# Designing a minibinder for a cyanobacterial four helix bundle protein

The target is a four helix bundle protein from Cyanophyceae, or possibly one domain of it.

Target sequence: MLDEQGLKQKTRCFAIQAIRLVEALPHGLPADELGRQFLRCATTLGIFCRHTCWRSPQARLQQLHDTVYVAEECLYWLELLSESGFLPNSKVEIVVVDITEILAYCFQEIHHLDRSTAVDQVSDVVPHVDPRHR

Starting binder sequence: MDSKELKEEAQKALFKFIEEIKKIRKGGKENKSDQIESLEKILEELESLKDMLSDDDEDIARLFRIAIREIKRMINQLKERQQ

Here is the predicted structure of the unmutated complex.
Amino acid sequence: MLDEQGLKQKTRCFAIQAIRLVEALPHGLPADELGRQFLRCATTLGIFCRHTCWRSPQARLQQLHDTVYVAEECLYWLELLSESGFLPNSKVEIVVVDITEILAYCFQEIHHLDRSTAVDQVSDVVPHVDPRHR
Amino acid sequence: MDSKELKEEAQKALFKFIEEIKKIRKGGKENKSDQIESLEKILEELESLKDMLSDDDEDIARLFRIAIREIKRMINQLKERQQ
């Protein structure tokens, strides 16, 4: 399974693959817009994964949940691109497996942190900026 | 099985899925029938564990839905290429 360095490498490779997928899209308004949404989301995922390794446990837990949200959004855009016929399934499969590995890491870390902090933790909800608020 | 043990089993099944996909992408198994059988066994395990998850396990359940969808897609593609 990924460690923190492997996560950084995986998400960087994923972002580069997202660029390649967008380059392969047909020209035209529906594909152009879906490509923009996917690329924004994919590069945001890379940024968020760089923030998971140096925060307090509470801040790390929140960042991991935010990362999960963005990763699932990436999957949504990929589903639309694939089902609309703008990308062949073979190209989509490669990046879906990478996103699934990133998600598995995030859920493993969330589970680990919940076990480590559950006995004494009274959680306050920390305000969160949705990465799509731009 | 208590909730913590179920989560650990669920994570193990997800890692089996990820590792099998990596083997297929690297061409480690060239026999598509063996690849399909391995994926079908993992799919059955994921579906069984998903049925045991509660609403409180939504994070893991979402990941299972993603993995199950992807593994079904890959099985179908392998069967289409199997002549």

Nothing here is measured in a lab: both the structures and the effect of each replacement are computer predictions.

## Design 1: K4D/E70Q

The starting binder cannot be placed reliably on the target, so its K4 and E70 have no defined partners. What comes of reversing one charge on binder helix 1 and removing another on helix 3?

Prediction: Predicted affinity is higher, and this design becomes the incumbent, the one that further replacements build on. Binder D4 rests against target H111 and forms a salt bridge with target R115, while binder Q70 meets target V96. An acid plausibly suits arginine, and a neutral amide is easier to place beside valine, but the two contributions cannot be separated.

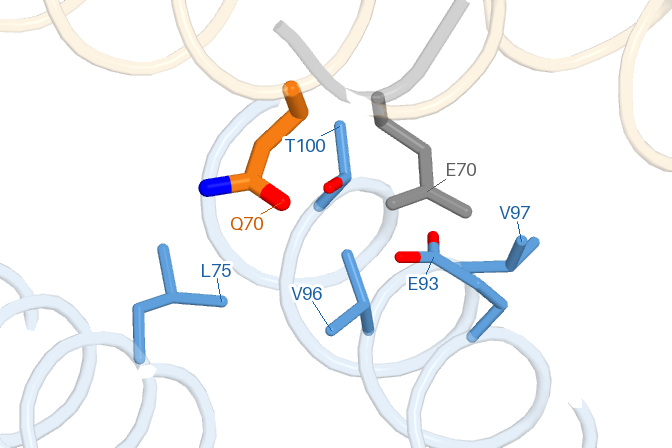
E70Q, with the old side chain gray, the new one orange, and target L75, E93, V96, V97 and T100 blue. Throughout, dashed lines are the polar contacts of just the one model drawn; a bond that most other predictions lack is treated as absent in the text.

## Design 2: R69L

Binder R69, on helix 3, forms a salt bridge with target E79. Can leucine take its place?

Prediction: The variant is predicted to bind more weakly, so R69 stays. No dependable binding position emerges, which suggests that the charge pair helps to locate the helix.

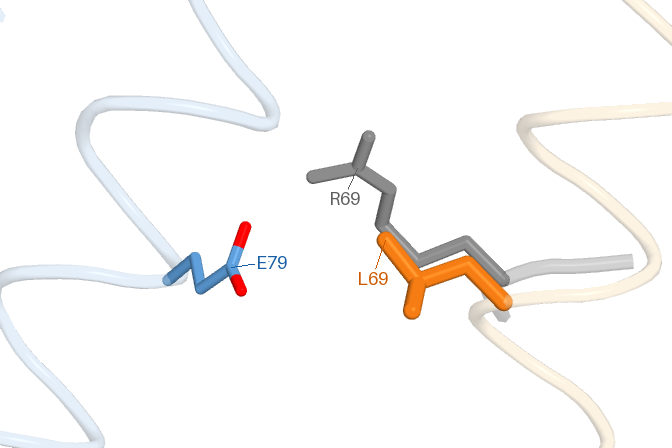
R69L near target E79, with the variant overlaid on the earlier design's pose.

## Design 3: L14M

On helix 1, binder L14 lies against target A104. What does a longer, more flexible methionine do here?

Prediction: Predicted affinity is essentially unchanged, and the incumbent stands. M14 touches the same alanine, and binder Q77 settles against target E93. Either nonpolar side chain seems able to cover alanine's small methyl group.

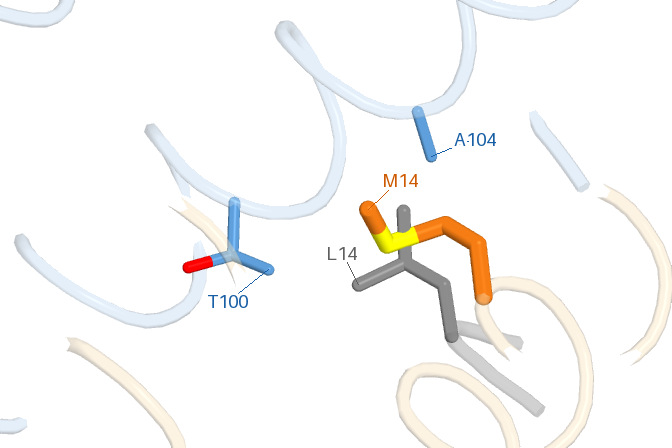
L14M beside target T100 and A104.

## Design 4: R62F/Q77I

On helix 3, binder R62 contacts target V68 and Y69 and pairs with target E72, while binder Q77 grazes target N89, S90 and E93. What if both become hydrophobic?

Prediction: The design is predicted to bind about as tightly as before and is not adopted. Binder F62 keeps target V68 and Y69 but gives up the salt bridge. Binder I77, L14, I18 and L63 gain packing against target E93, F107, A104 and I110, respectively, perhaps offsetting the lost charge pair.

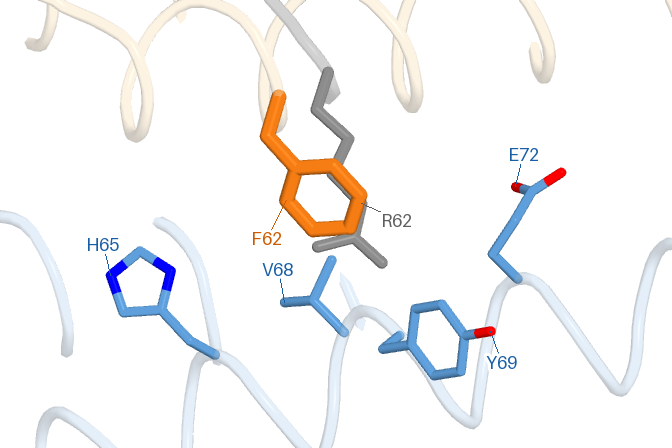
R62F among target H65, V68, Y69 and E72.

## Design 5: L14R/R69I

Binder L14 covers target A104, and binder R69 pairs with target E79. How does the binder respond when the first gains a charge and the second loses one?

Prediction: Predicted affinity is far lower, and both replacements are dropped. The binder has no trustworthy placement. Removing R69 is already costly in design 2, and an arginine facing a nonpolar patch may add to the damage.

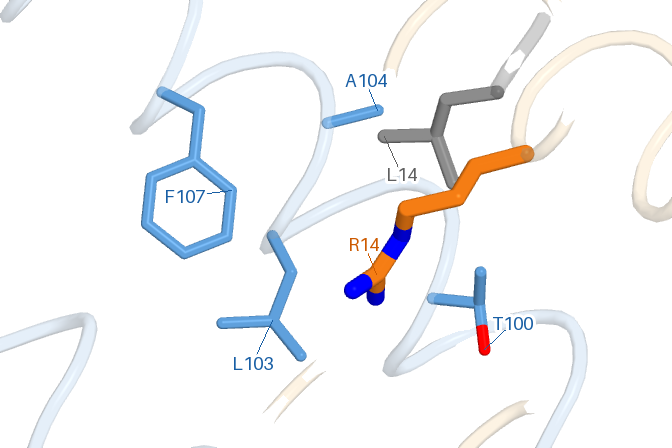
L14R with target T100, L103, A104 and F107.

## Design 6: Q11D/L63K

Binder Q11, on helix 1, touches target F107 and Q108, while binder L63, on helix 3, touches target L103 and F107. Does this surface suit a pair of charged side chains?

Prediction: This pair is predicted to bind more weakly, leaving the incumbent in place. The complex is too uncertain for contacts to be read. Burying lysine against leucine and phenylalanine is a likely cost, though the shorter aspartate could also matter.

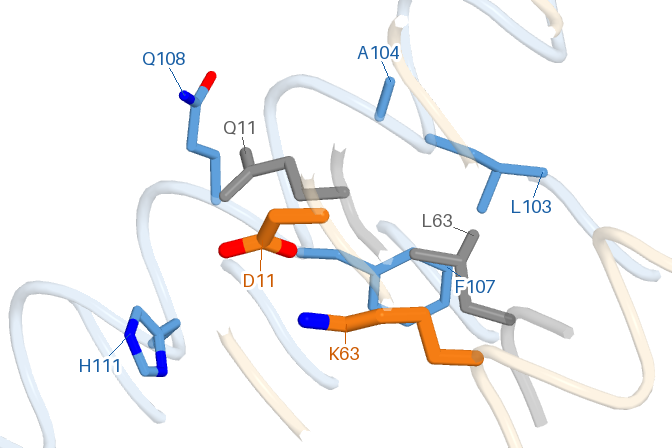
Q11D/L63K with target L103, A104, F107, Q108 and H111.

## Design 7: I18N

Binder I18, on helix 1, leans on target T100 and E101. How does polar asparagine fare against these polar neighbors?

Prediction: With asparagine, predicted affinity is lower, so I18 remains. Binder N18 only brushes target M1, E101 and A104, although binder Q77 gains contact with target E93. Polar residues have carbon surfaces too, and isoleucine probably covers them better.

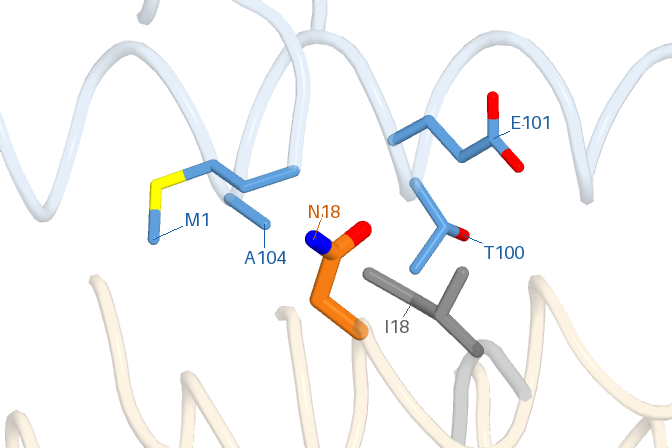
I18N near target M1, T100, E101 and A104.

## Design 8: R62Y

Binder R62 spans target V68 and Y69 and makes its salt bridge with target E72. What happens with tyrosine, a ring tipped by a hydroxyl?

Prediction: Predicted affinity hardly moves, and the incumbent is retained. Binder Y62 lies against target E72, and the whole binder shifts. Its R25 hydrogen-bonds to the backbone of target I94 and its Q70 meets target E93, but its I66 leaves target E72 and L103, and its D59 nears the like-charged target E72. Gains and losses appear to cancel.

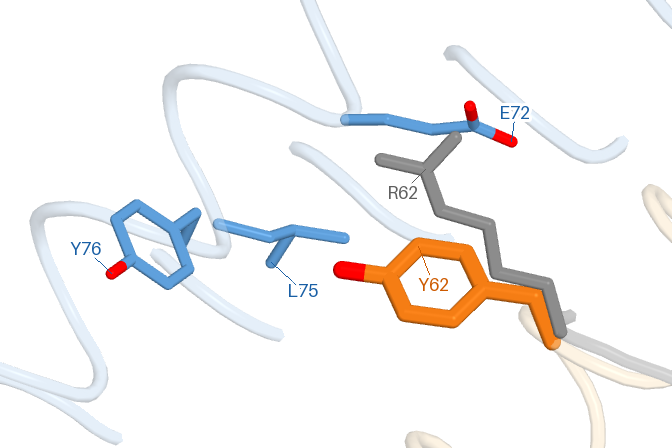
R62Y near target E72, L75 and Y76, with the old binder overlaid on the new pose.

## Design 9: L14Q/R81N

Binder L14 sits on target A104, and binder R81, near the end of helix 3, just reaches target S90. What is the effect of two neutral amides?

Prediction: Predicted affinity is about the same, and neither replacement is kept. Binder Q14 skims target A104 and F107, while binder N81 has no lasting partner. Neither original side chain seems essential in this incumbent.

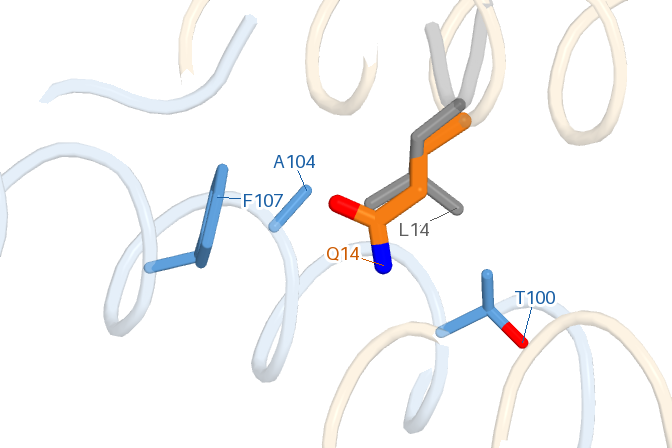
L14Q beside target T100, A104 and F107.

## Design 10: A67F

Binder A67, on helix 3, makes no consistent contact with the target. What follows when its methyl group grows into a phenylalanine side chain?

Prediction: The design is predicted to bind far more tightly and becomes the incumbent. The ring nestles against target T100, L103, A104 and F107. Binder L14 gains target F107 and binder I21 gains target T100, while binder F15, I66 and M74 lose target M1, L103 and E93, respectively. Phenylalanine probably fills a largely hydrophobic gap that alanine leaves empty. A residue without contacts may simply be too short to make them.

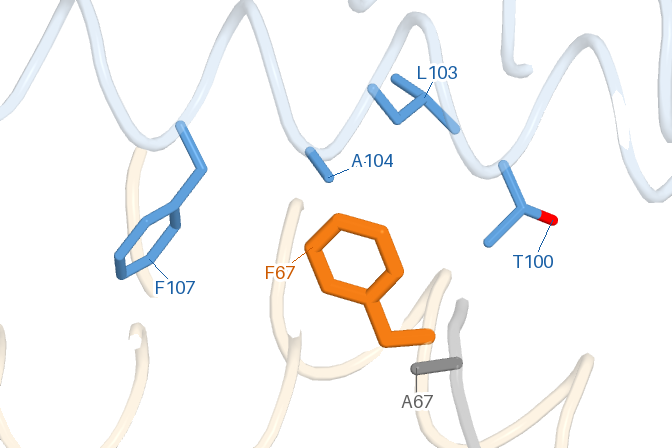
A67F among target T100, L103, A104 and F107.

## Design 11: R81N

In the new incumbent, binder R81 has no regular partner on the target. Does asparagine alone make a difference?

Prediction: Predicted affinity stays level, and R81 is retained. Binder N81 also makes no sustained contact, although binder Q77 gains a hydrogen bond to target N89. Position 81 appears too peripheral to count for much here.

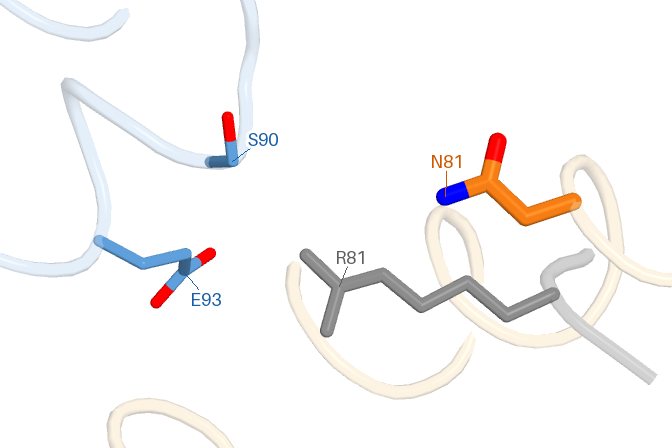
R81N with target S90 and E93.

## Design 12: A10Y/Q77M

Binder A10, on helix 1, touches target F107, and binder Q77 now lies against target N89 and E93. What do a large ring and a nonpolar chain bring to these sites?

Prediction: Together they give lower predicted affinity and are set aside. Both keep their old partners, but binder L14 moves from target F107 to A104, while binder K7 and I18 gain target F107 and T100, respectively. The contacts do not clearly explain the loss. Tyrosine may crowd its neighbors, or methionine may be ill-suited to its polar surroundings.

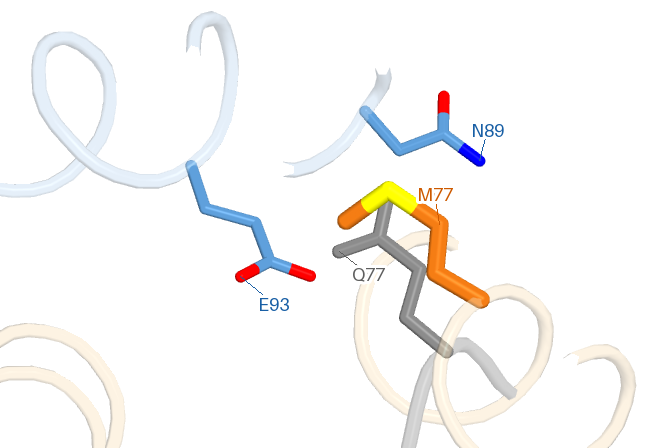
Q77M beside target N89 and E93.

## Design 13: Q77P

Binder Q77 meets target N89 and E93 from within helix 3. How does proline behave there?

Prediction: The proline variant is predicted to bind more weakly, so Q77 stays. P77 makes only glancing contact with the same partners. Proline lacks the backbone hydrogen that a helix needs for its hydrogen bonds, so it may distort this stretch as well as shorten the side chain's reach.

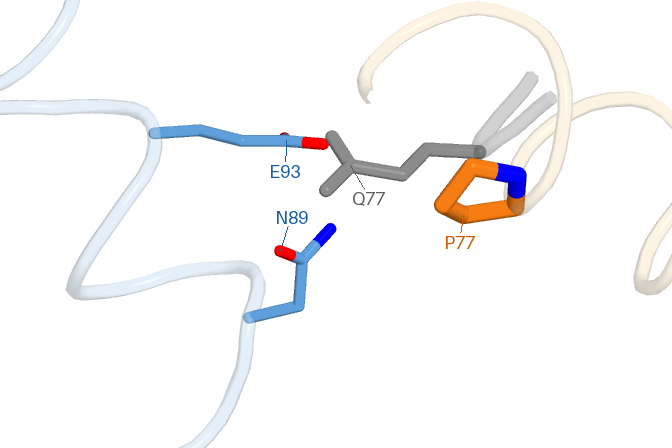
Q77P beside target N89 and E93.

## Design 14: F67E

Binder F67 is surrounded by target T100, L103, A104 and F107. Can glutamate occupy the same space?

Prediction: Predicted affinity is much lower, and the incumbent keeps F67. Binder E67 scarcely reaches target T100 and L103. Binder I18 and R62 pick up target T100 and V68, respectively, while binder D59 approaches another acid, target D114. The likely penalty combines lost ring packing with a charge in a nonpolar site, in agreement with design 10.

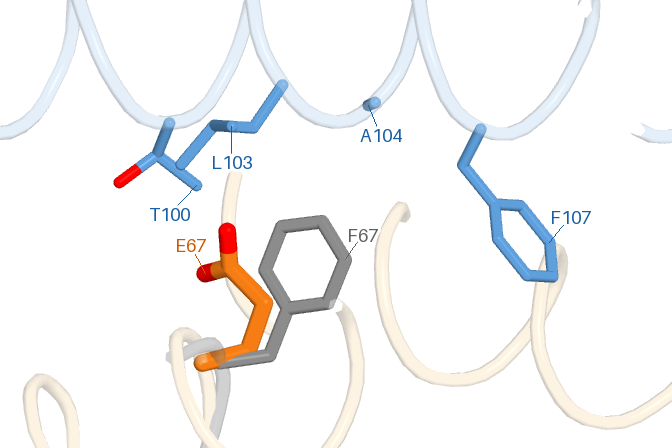
F67E among target T100, L103, A104 and F107.

## Design 15: Q11E

Binder Q11 rests on target F107 and Q108. What if it keeps its shape but takes on a negative charge?

Prediction: Predicted affinity is higher, and Q11E joins the incumbent. Binder E11 preserves both contacts and adds a hydrogen bond to target H111. Binder D4 also bonds to that histidine, and binder K7 meets target F107. Glutamate seems to offer a better hydrogen-bond acceptor without sacrificing packing. The aspartate of design 6 has less reach, though L63K clouds that comparison.

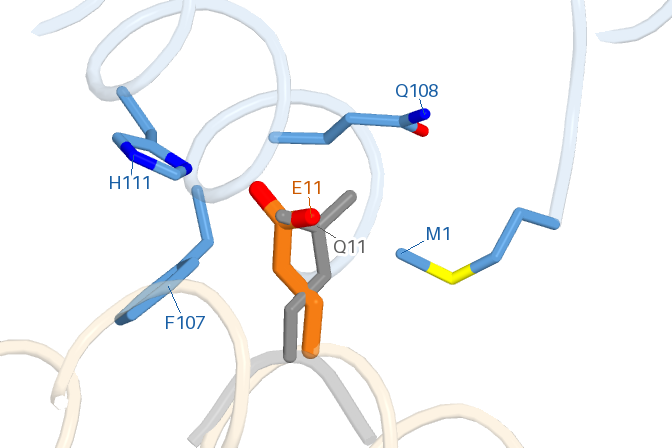
Q11E near target M1, F107, Q108 and H111.

## Design 16: L63V/I66R

On helix 3, binder L63 contacts target V68, L103 and F107, and binder I66 lies against target E72. What results from shortening the first and offering the acid an arginine?

Prediction: The design is predicted to bind far more weakly and is discarded. Binder V63 retains only target F107, and binder R66 finds no stable partner. Binder D4 and E11 lose their hydrogen bonds to target H111, and binder D59 loses its packing on target H65. Poorer central packing may loosen the wider interface, and a nearby opposite charge does not guarantee a salt bridge.

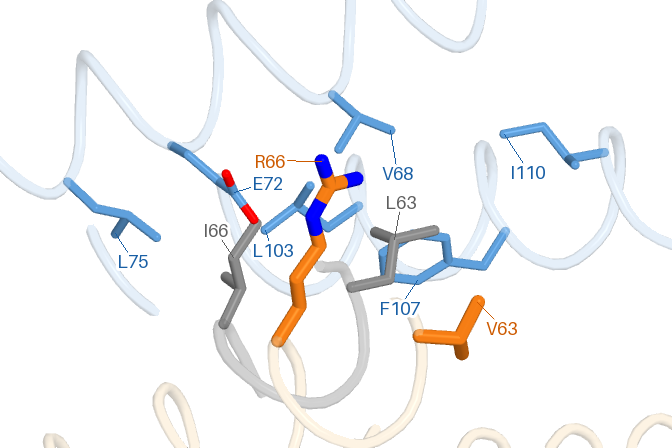
L63V/I66R with target V68, E72, L75, L103, F107 and I110.

## Design 17: E11I/R81I

Binder E11 touches target F107 and Q108 and hydrogen-bonds to target H111. In this incumbent, binder R81 forms a salt bridge with target E93. How does isoleucine do at both positions?

Prediction: Predicted affinity is far lower, so the incumbent holds. Binder I11 touches target Q108 and H111 without a hydrogen bond, and binder I81 loses touch with the target. Binder D4 loses its bond to target H111, and binder K7 and A10 leave target F107, though binder R73 gains a hydrogen bond to target S82. The lost polar links probably matter, but either replacement could be responsible.

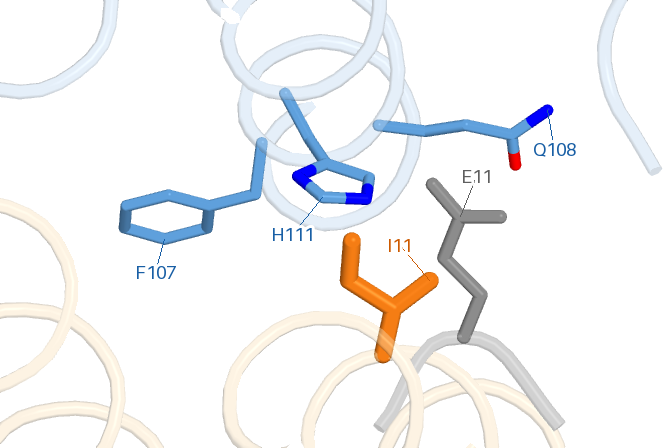
E11I beside target F107, Q108 and H111.

## Design 18: E11H/I60M

Binder E11 engages target F107, Q108 and H111, while binder I60, on helix 3, also touches target F107. What changes with histidine and methionine?

Prediction: The variant is predicted to bind more weakly and is not carried forward. Binder H11 keeps its packing, M60 extends to target I110 and H111, and binder K22 and R73 gain target E101 and S82, respectively. However, binder positions 4 and 11 no longer hydrogen-bond to target H111, and binder K7 loses target F107 and its salt bridge with target D114. The added contacts apparently do not make up for this polar network.

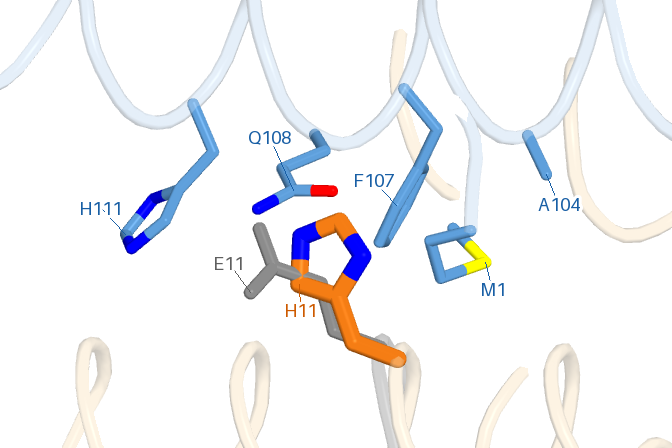
E11H near target M1, A104, F107, Q108 and H111.

## Design 19: R62W/L63I

Binder R62 touches target Y69 and pairs with target E72, while binder L63 contacts target V68, L103 and F107. What do tryptophan and isoleucine make of these adjacent sites?

Prediction: Predicted affinity is higher, and both replacements enter the incumbent. Binder W62 covers target H65, V68 and Y69 and hydrogen-bonds to target E72, while binder I63 meets target V68, C106 and F107. Binder E11 switches its hydrogen bond from target H111 to Q108. Binder D59 and I66 gain target I110 and L103, and binder K7 and F17 lose target F107 and T100, respectively. Tryptophan may combine broad packing with a polar bond in a way that phenylalanine and tyrosine do not, although its share cannot be separated from that of L63I.

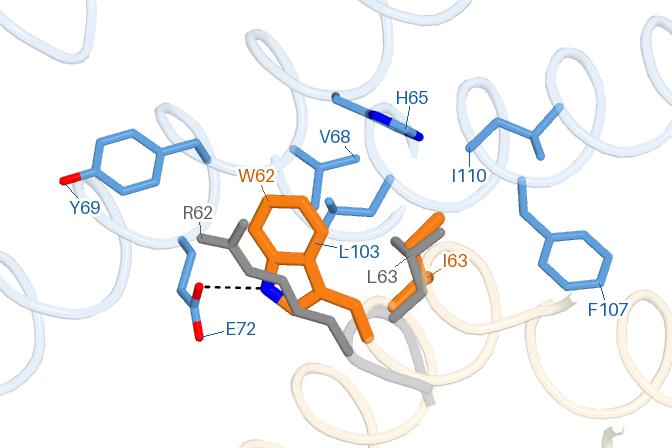
R62W/L63I with target H65, V68, Y69, E72, L103, F107 and I110.

## The resulting binder: K4D/Q11E/R62W/L63I/A67F/E70Q

Design 19 is the best overall. It has a confidently modelled interface and is predicted to bind far more tightly than the starting binder.

Final binder sequence: MDSDELKEEAEKALFKFIEEIKKIRKGGKENKSDQIESLEKILEELESLKDMLSDDDEDIAWIFRIFIRQIKRMINQLKERQQ

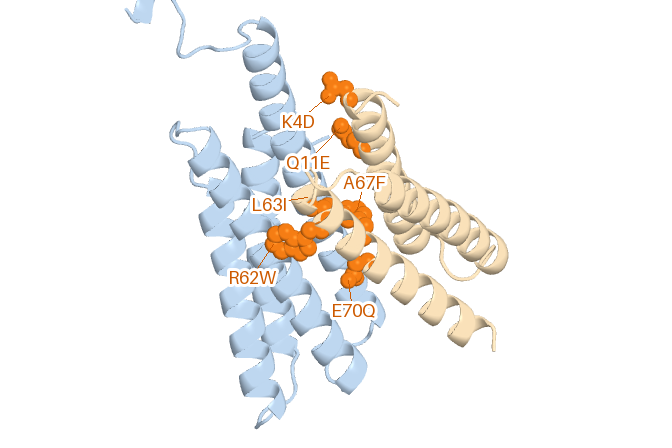
The whole final complex, with the target pale blue, the binder pale orange, and side chains that differ from the start as orange spheres.

## What this target wants from a binder

The predictions favor a hydrophobic center over target T100, L103, A104 and F107. Phenylalanine at binder position 67 has the clearest support, accompanied by isoleucine at 18 and leucine or isoleucine at 63. Binder A10, L14, I60 and F64 help to enclose target F107. Nearby, binder W62, tested only alongside I63, supplies both a broad ring and a hydrogen-bond donor.

Around this center, the predictions favor complementary polar groups. Acids at binder positions 4 and 11 face target Q108, H111 and R115, and binder K7 pairs with target D114. Binder R69, R73 and neutral Q70 engage target E79. Binder positions 14 and 81 tolerate some variation in the earlier incumbents.

The predictions argue against a charge at binder position 67, asparagine at 18, proline at 77 and the removal of R69. Less certainly, because the replacements come in pairs, they also disfavor lysine or valine at 63, arginine at 66, tyrosine at 10 and the loss of glutamate at 11.